# Reading an antibody interface on a TfoX N-terminal domain

The target, a TfoX N-terminal domain-containing protein from Paracoccus: MARDRQTEELLREALLAALPRGTQLAERPMFGAQGFMLHGNLIGAASDRGVMLRVGKDAMPDALDLPGVGPMEMSGRTMGGFVRADETAHDDPDTLSRLTALAAAATLSLPPK

The starting antibody Fv, with heavy and light variable domains: VH: QVQLQQPGAELVKPGASVKLSCKASGYTATYAAYHWVKQRPGRGLEWIGRITTDDGSTAYNEKFKSKATLTVDKPSSTAYMALSSLTSADSAVYYCARKEYQGFYVSDYWGQGTTLTVSS VL: QAVVTQESALTTSPGETVTLTCRSSTGALAPLATANWVQEKPDHLFTGLIGGTSYRLPGVPARFSGSLIGDKAALTITGGQTEDEAIYFCALRVDFLTVFGGGTKLTVL

The site spans the target's helical stretch from K57 to D65, the loop and strand from L66 to P71, and nearby R84, D86 and R98. Binder residues are marked heavy or light, unmarked residues are the target's, and numbering is sequential along each chain. Nothing here is measured: every structure and effect on binding comes from a model.

## The acidic helix and CDR-H3

Heavy T52 grazes P61, while heavy D55 pairs with K57, heavy K99 with D65, and light R93 with D62 and D65. How does a candidate with heavy T52H, D55N and K99I plus light R93P fare against the starting design?

Prediction: far worse, with no reliable pose. Neutralizing these charged partners together probably costs too much, though no single substitution can be blamed. The start remains the working design.

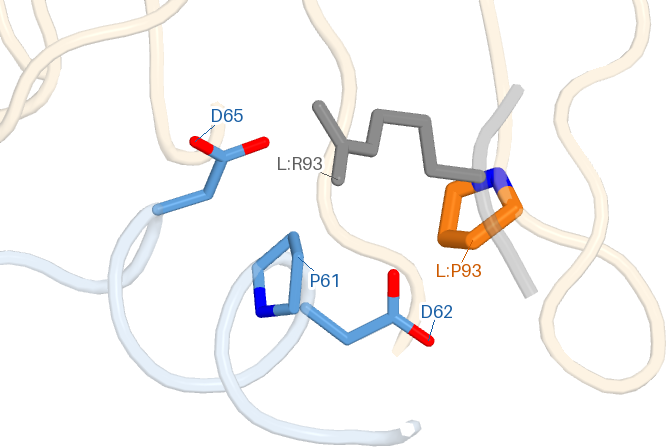
Light R93P overlaid on the earlier pose near P61, D62 and D65, with the old side chain gray, the new orange and the target blue. In every panel, a dashed line is a polar contact in that particular model; the text follows the consensus of the predictions, so the two can differ.

Heavy Y101 packs on L64 and P71 and hydrogen-bonds to D65; heavy G103 skims V69, G70, P71 and R84. How do heavy Y101I and G103Y change affinity?

Prediction: they lower it sharply, leaving the pose uncertain. Isoleucine gives up an aromatic face, and tyrosine may not fit where glycine sits.

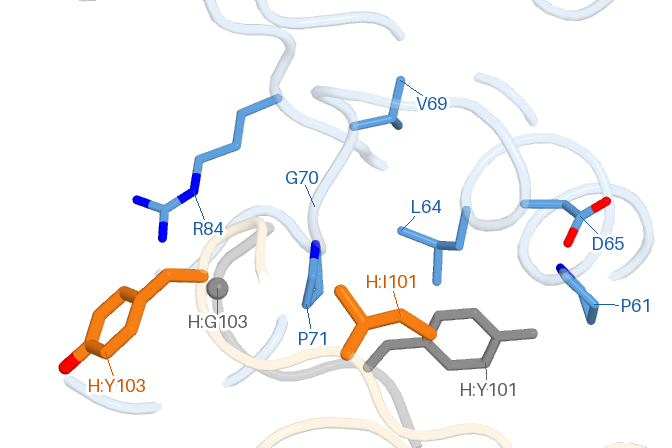
Heavy Y101I and G103Y near L64, D65, P71 and R84.

Heavy S57 hydrogen-bonds to D58, heavy K99 pairs with D65, heavy F104 covers G68 to G70, R84 and D86, and light D95 brushes D62. Do heavy S57T, K99Q and F104Y with light D95L weaken or strengthen the grip?

Prediction: they weaken it greatly. Heavy Y104 adds A85 and the light L95 backbone bonds to D62, but heavy T57 and Q99 hardly engage, and light R93 loses its D62 salt bridge. The combined polar losses may outweigh the gains.

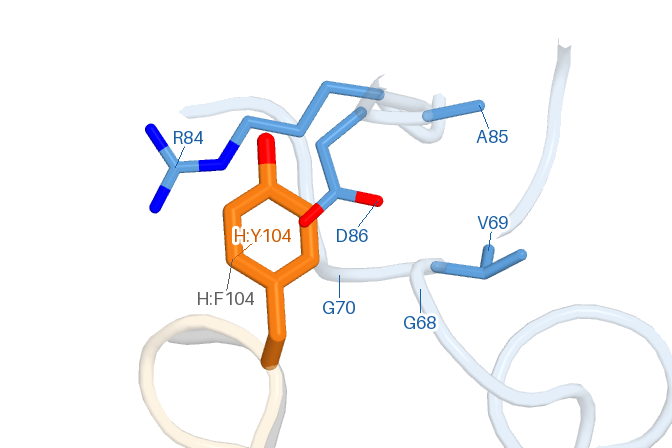
Heavy F104Y beside G68 to G70 and R84 to D86.

Heavy R50 bonds to the D58 backbone and rests on P61. Is binding favoured by heavy R50W, S57E and F104H with light R93K, which also alter the D58 hydrogen bond, the aromatic cover and the acid pairing just described?

Prediction: it is strongly disfavoured, and no dependable pose emerges. Glutamate may repel D58, and lysine keeps arginine's charge without its broad hydrogen-bonding head.

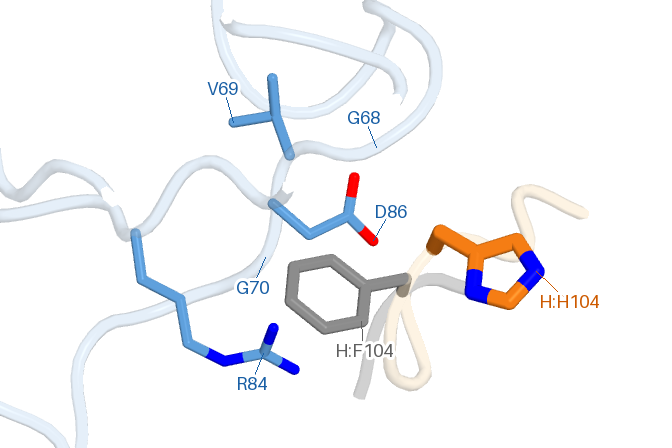
Heavy F104H beside G68 to G70, R84 and D86.

## The light-chain loops and the tip of CDR-H3

Light T34 barely reaches D65, L66 and R98, while light R93 bridges D62 and D65. How does the candidate with light T34Q and R93F fare?

Prediction: far worse. Glutamine packs on L66 and R98 and phenylalanine on D62, but the salt bridges vanish, as do backbone bonds from light A33 to R98 and light F96 to D62. Packing seems a poor replacement for charge here.

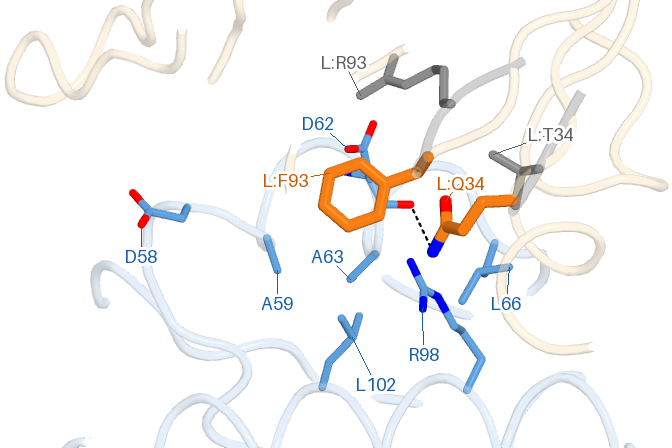
Light R93F and T34Q near D62, L66 and R98.

Heavy F104 lies across the G68 to G70 stretch, and light G51, a framework residue, just meets D65. What do heavy F104S and light G51H do to affinity?

Prediction: it drops steeply. Serine bonds to D86, and histidine bonds to the L64 backbone and packs on D65. Yet the aromatic cover goes, heavy K99 and Y101 release D65, and light A33 releases R98. The new bonds apparently cannot compensate.

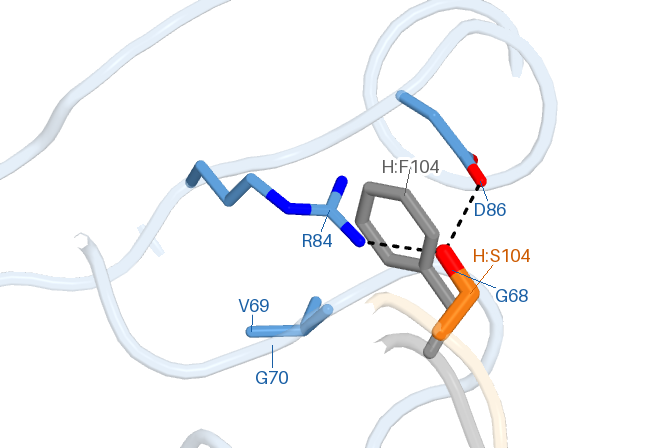
Heavy F104S beside G68 to G70, R84 and D86.

Heavy T30 grazes E73 and T78, and heavy G103 lies lightly against V69 to P71 and R84. Do heavy T30L and G103W tighten or loosen the grip?

Prediction: they loosen it greatly. Leucine packs on E73 and tryptophan on R84, but heavy F104 loses V69, G70 and R84. The tryptophan probably crowds out its neighbour.

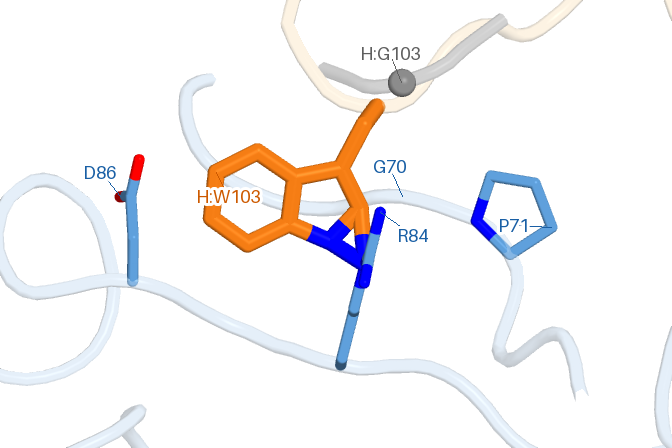
Heavy G103W near G70, P71, R84 and D86.

Light S54 brushes P67; heavy G103 and F104 still face G70, and light R93 the acids. Do heavy G103L and F104Y with light S54E and R93H favour binding?

Prediction: they strongly disfavour it, with no trustworthy pose. Filling the glycine's space and introducing a mostly neutral histidine are both plausible causes. The working design is still the start.

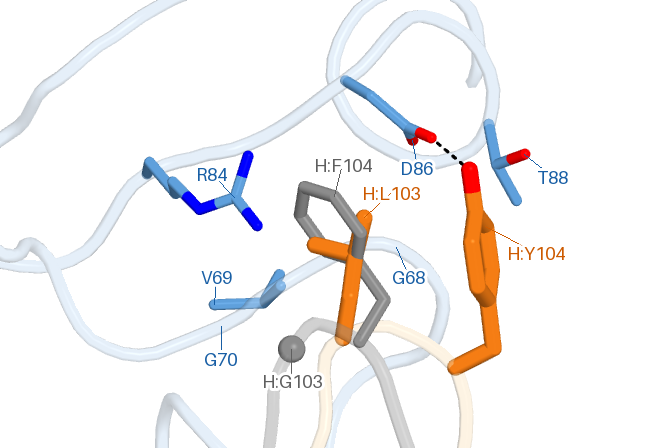
Heavy F104Y and G103L near G68 to G70, R84 and D86.

## Around D58, P61 and D62

Heavy A33 has no steady contact, and heavy S57 hydrogen-bonds to D58. How does a candidate with heavy A33V and S57T compare?

Prediction: it fares better and becomes the working design. Valine packs on P61 and threonine on D58. Heavy R50 gains a salt bridge to D62, light T34 bonds to D65 and light R93 packs against it, although heavy Y101 loses its D65 bond. Modest added bulk may seat the helix more snugly. Heavy S57T also appeared in a much poorer candidate, so it is no guarantee alone.

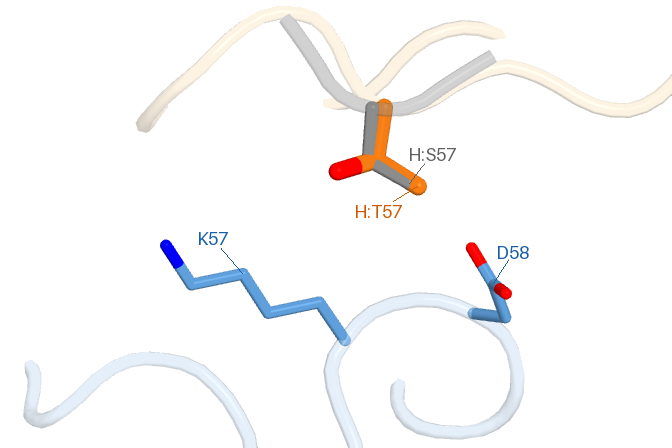
Heavy S57T beside K57 and D58.

Heavy R50 now holds D58, P61 and D62, and light R93 holds P61, D62 and D65. Heavy G103 skims the strand, and light N36 grazes D65. How do heavy R50M and G103N with light N36K and R93I affect affinity?

Prediction: they lower it sharply. Methionine keeps only P61, isoleucine and asparagine make glancing contact, and lysine finds no stable partner. Heavy Y101 regains D65, but both arginines' salt bridges are gone, the likeliest cost.

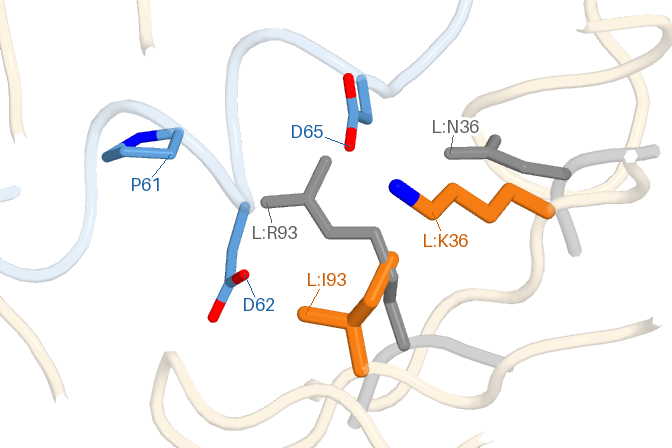
Light R93I and N36K near P61, D62 and D65.

Heavy F104 keeps its broad packing, while light V94 has no regular partner. Do heavy F104Y and light V94S strengthen or weaken the grip?

Prediction: neither; it is essentially unchanged, and the working design stays. Tyrosine adds A85 and serine brushes D62, while light R93 loses its D62 salt bridge. Gain and loss may cancel.

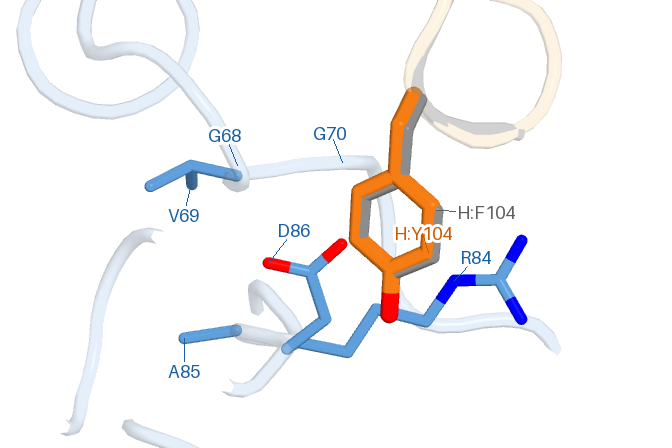
Heavy F104Y against G68 to G70 and R84 to D86.

Heavy D55 pairs with K57, and heavy Y101 packs on L64 and P71. Do heavy D55E and Y101L favour or disfavour binding?

Prediction: they disfavour it. Both keep their partners, and heavy T52 gains P61. However, heavy Y31 loses T78, heavy R50 its D62 salt bridge, and light R93 its P61 backbone bond. Changes in shape may shift the fit even when the chemistry is similar.

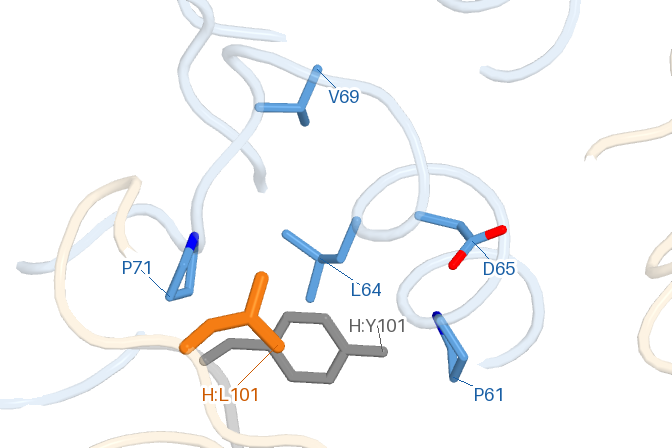
Heavy Y101L near P61, L64, D65 and P71.

## The surface from M60 to P71

Heavy F104 covers G68 to G70, R84 and D86. Heavy V106 barely meets L64, light P31 grazes R98, and light D95 grazes D62. How do heavy F104Y and V106R with light P31F and D95P fare?

Prediction: better, so this candidate becomes the working design. Arginine bonds to the backbones of L64, L66 and V69, tyrosine adds A85, and the light F31 backbone bonds to R98. Proline only brushes D62 and L102, and the heavy K99 salt bridge to D65 proves dispensable here. Arginine suits exposed backbone carbonyls and may drive the gain, but no candidate isolates it.

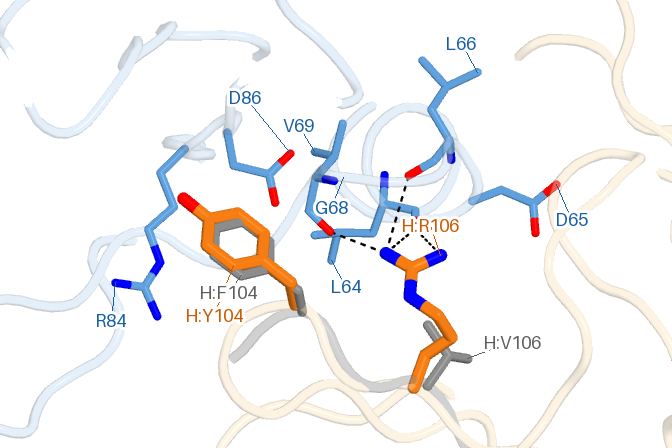
Heavy F104Y and V106R near L64, L66, V69, R84 and D86.

Heavy R50 still engages D58, P61 and D62, and heavy G103 skims V69 to P71 and R84. How do heavy R50W and G103I change affinity?

Prediction: they reduce it greatly. Tryptophan retains only P61. Isoleucine packs on G68 and R84 to D86, but heavy Y104 loses G68, heavy Y101 trades P71 for D65, and heavy T57 leaves D58. Lost charge and a crowded loop probably both contribute.

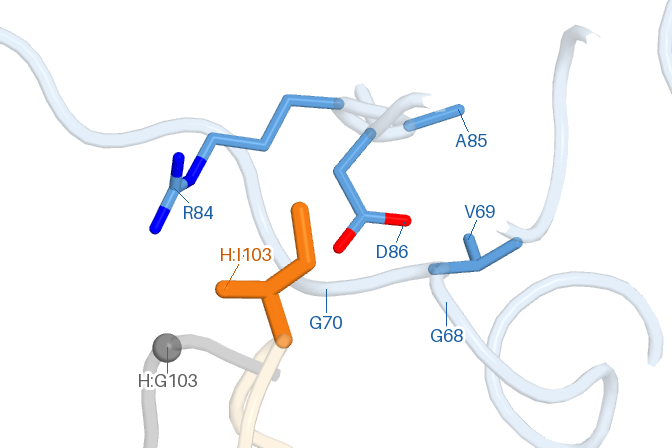
Heavy G103I beside G68 to G70 and R84 to D86.

Heavy Y31 packs on M60, L64, P71 and T78. Light L29 has no steady contact, while light N36 and the light G52 backbone bond to D65. Do heavy Y31K with light L29Y, N36T and G52D weaken or strengthen the grip?

Prediction: they weaken it severely, and the pose is unresolved. Lysine suits that nonpolar patch poorly, and aspartate probably repels D65.

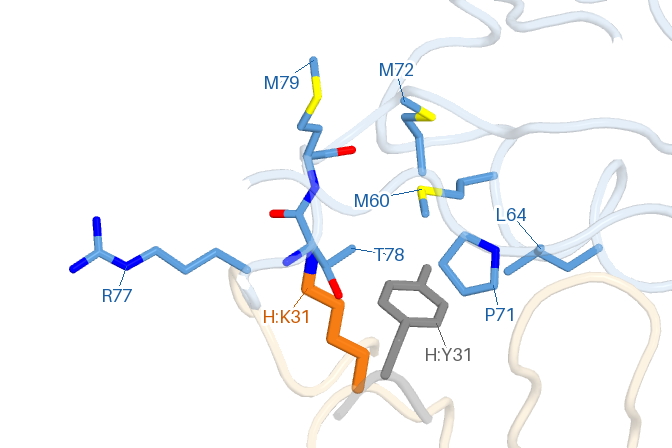
Heavy Y31K overlaid on the earlier pose near M60, L64, P71 and T78.

Heavy Y31 occupies that same patch, and light P95 brushes D62 and L102. Is binding favoured by heavy Y31S and light P95Y?

Prediction: it is strongly disfavoured. The new tyrosine packs on L102, but serine scarcely reaches P71 and T78, and heavy Y101 loses P71. The patch seems to need a large ring.

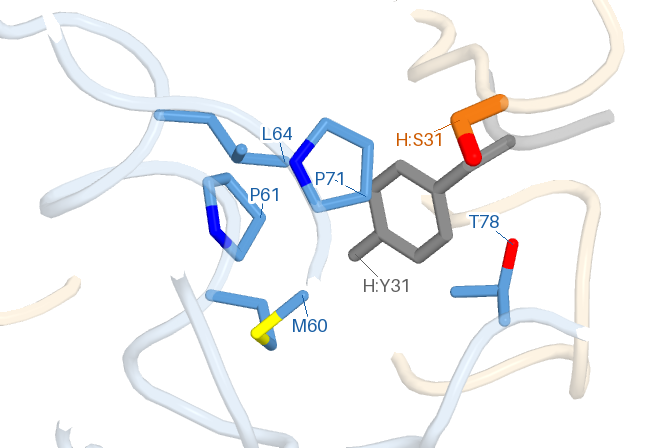
Heavy Y31S near M60, L64, P71 and T78.

## The whole interface

The best design carries heavy A33V, S57T, F104Y and V106R with light P31F and D95P. It is predicted to bind far better than the start, with a confidently modelled interface.

Its sequence: VH: QVQLQQPGAELVKPGASVKLSCKASGYTATYAVYHWVKQRPGRGLEWIGRITTDDGTTAYNEKFKSKATLTVDKPSSTAYMALSSLTSADSAVYYCARKEYQGYYRSDYWGQGTTLTVSS VL: QAVVTQESALTTSPGETVTLTCRSSTGALAFLATANWVQEKPDHLFTGLIGGTSYRLPGVPARFSGSLIGDKAALTITGGQTEDEAIYFCALRVPFLTVFGGGTKLTVL

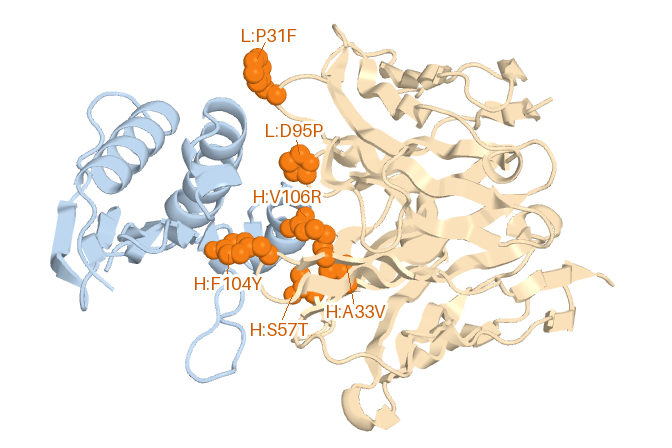
The final complex, with the target pale blue, the binder pale orange and side chains that differ from the start as orange spheres.

Since substitutions always come in groups, each preference is an inference. The predictions favour arginines at heavy 50 and light 93 facing the acidic helix, aspartate at heavy 55 for K57, and compact valine and threonine at heavy 33 and 57 against P61 and D58. Light T34, N36 and G52 supply hydrogen bonds to D65, and the light CDR-L1 backbone holds R98.

They also favour tyrosines at heavy 31 and 101 over L64 and P71, phenylalanine or tyrosine at heavy 104 across G68 to G70, and arginine at heavy 106 reaching the target's backbone. They argue against enlarging heavy G103, shrinking those aromatic rings, placing acids beside D58 or D65, and trading the arginines' salt bridges for nonpolar packing.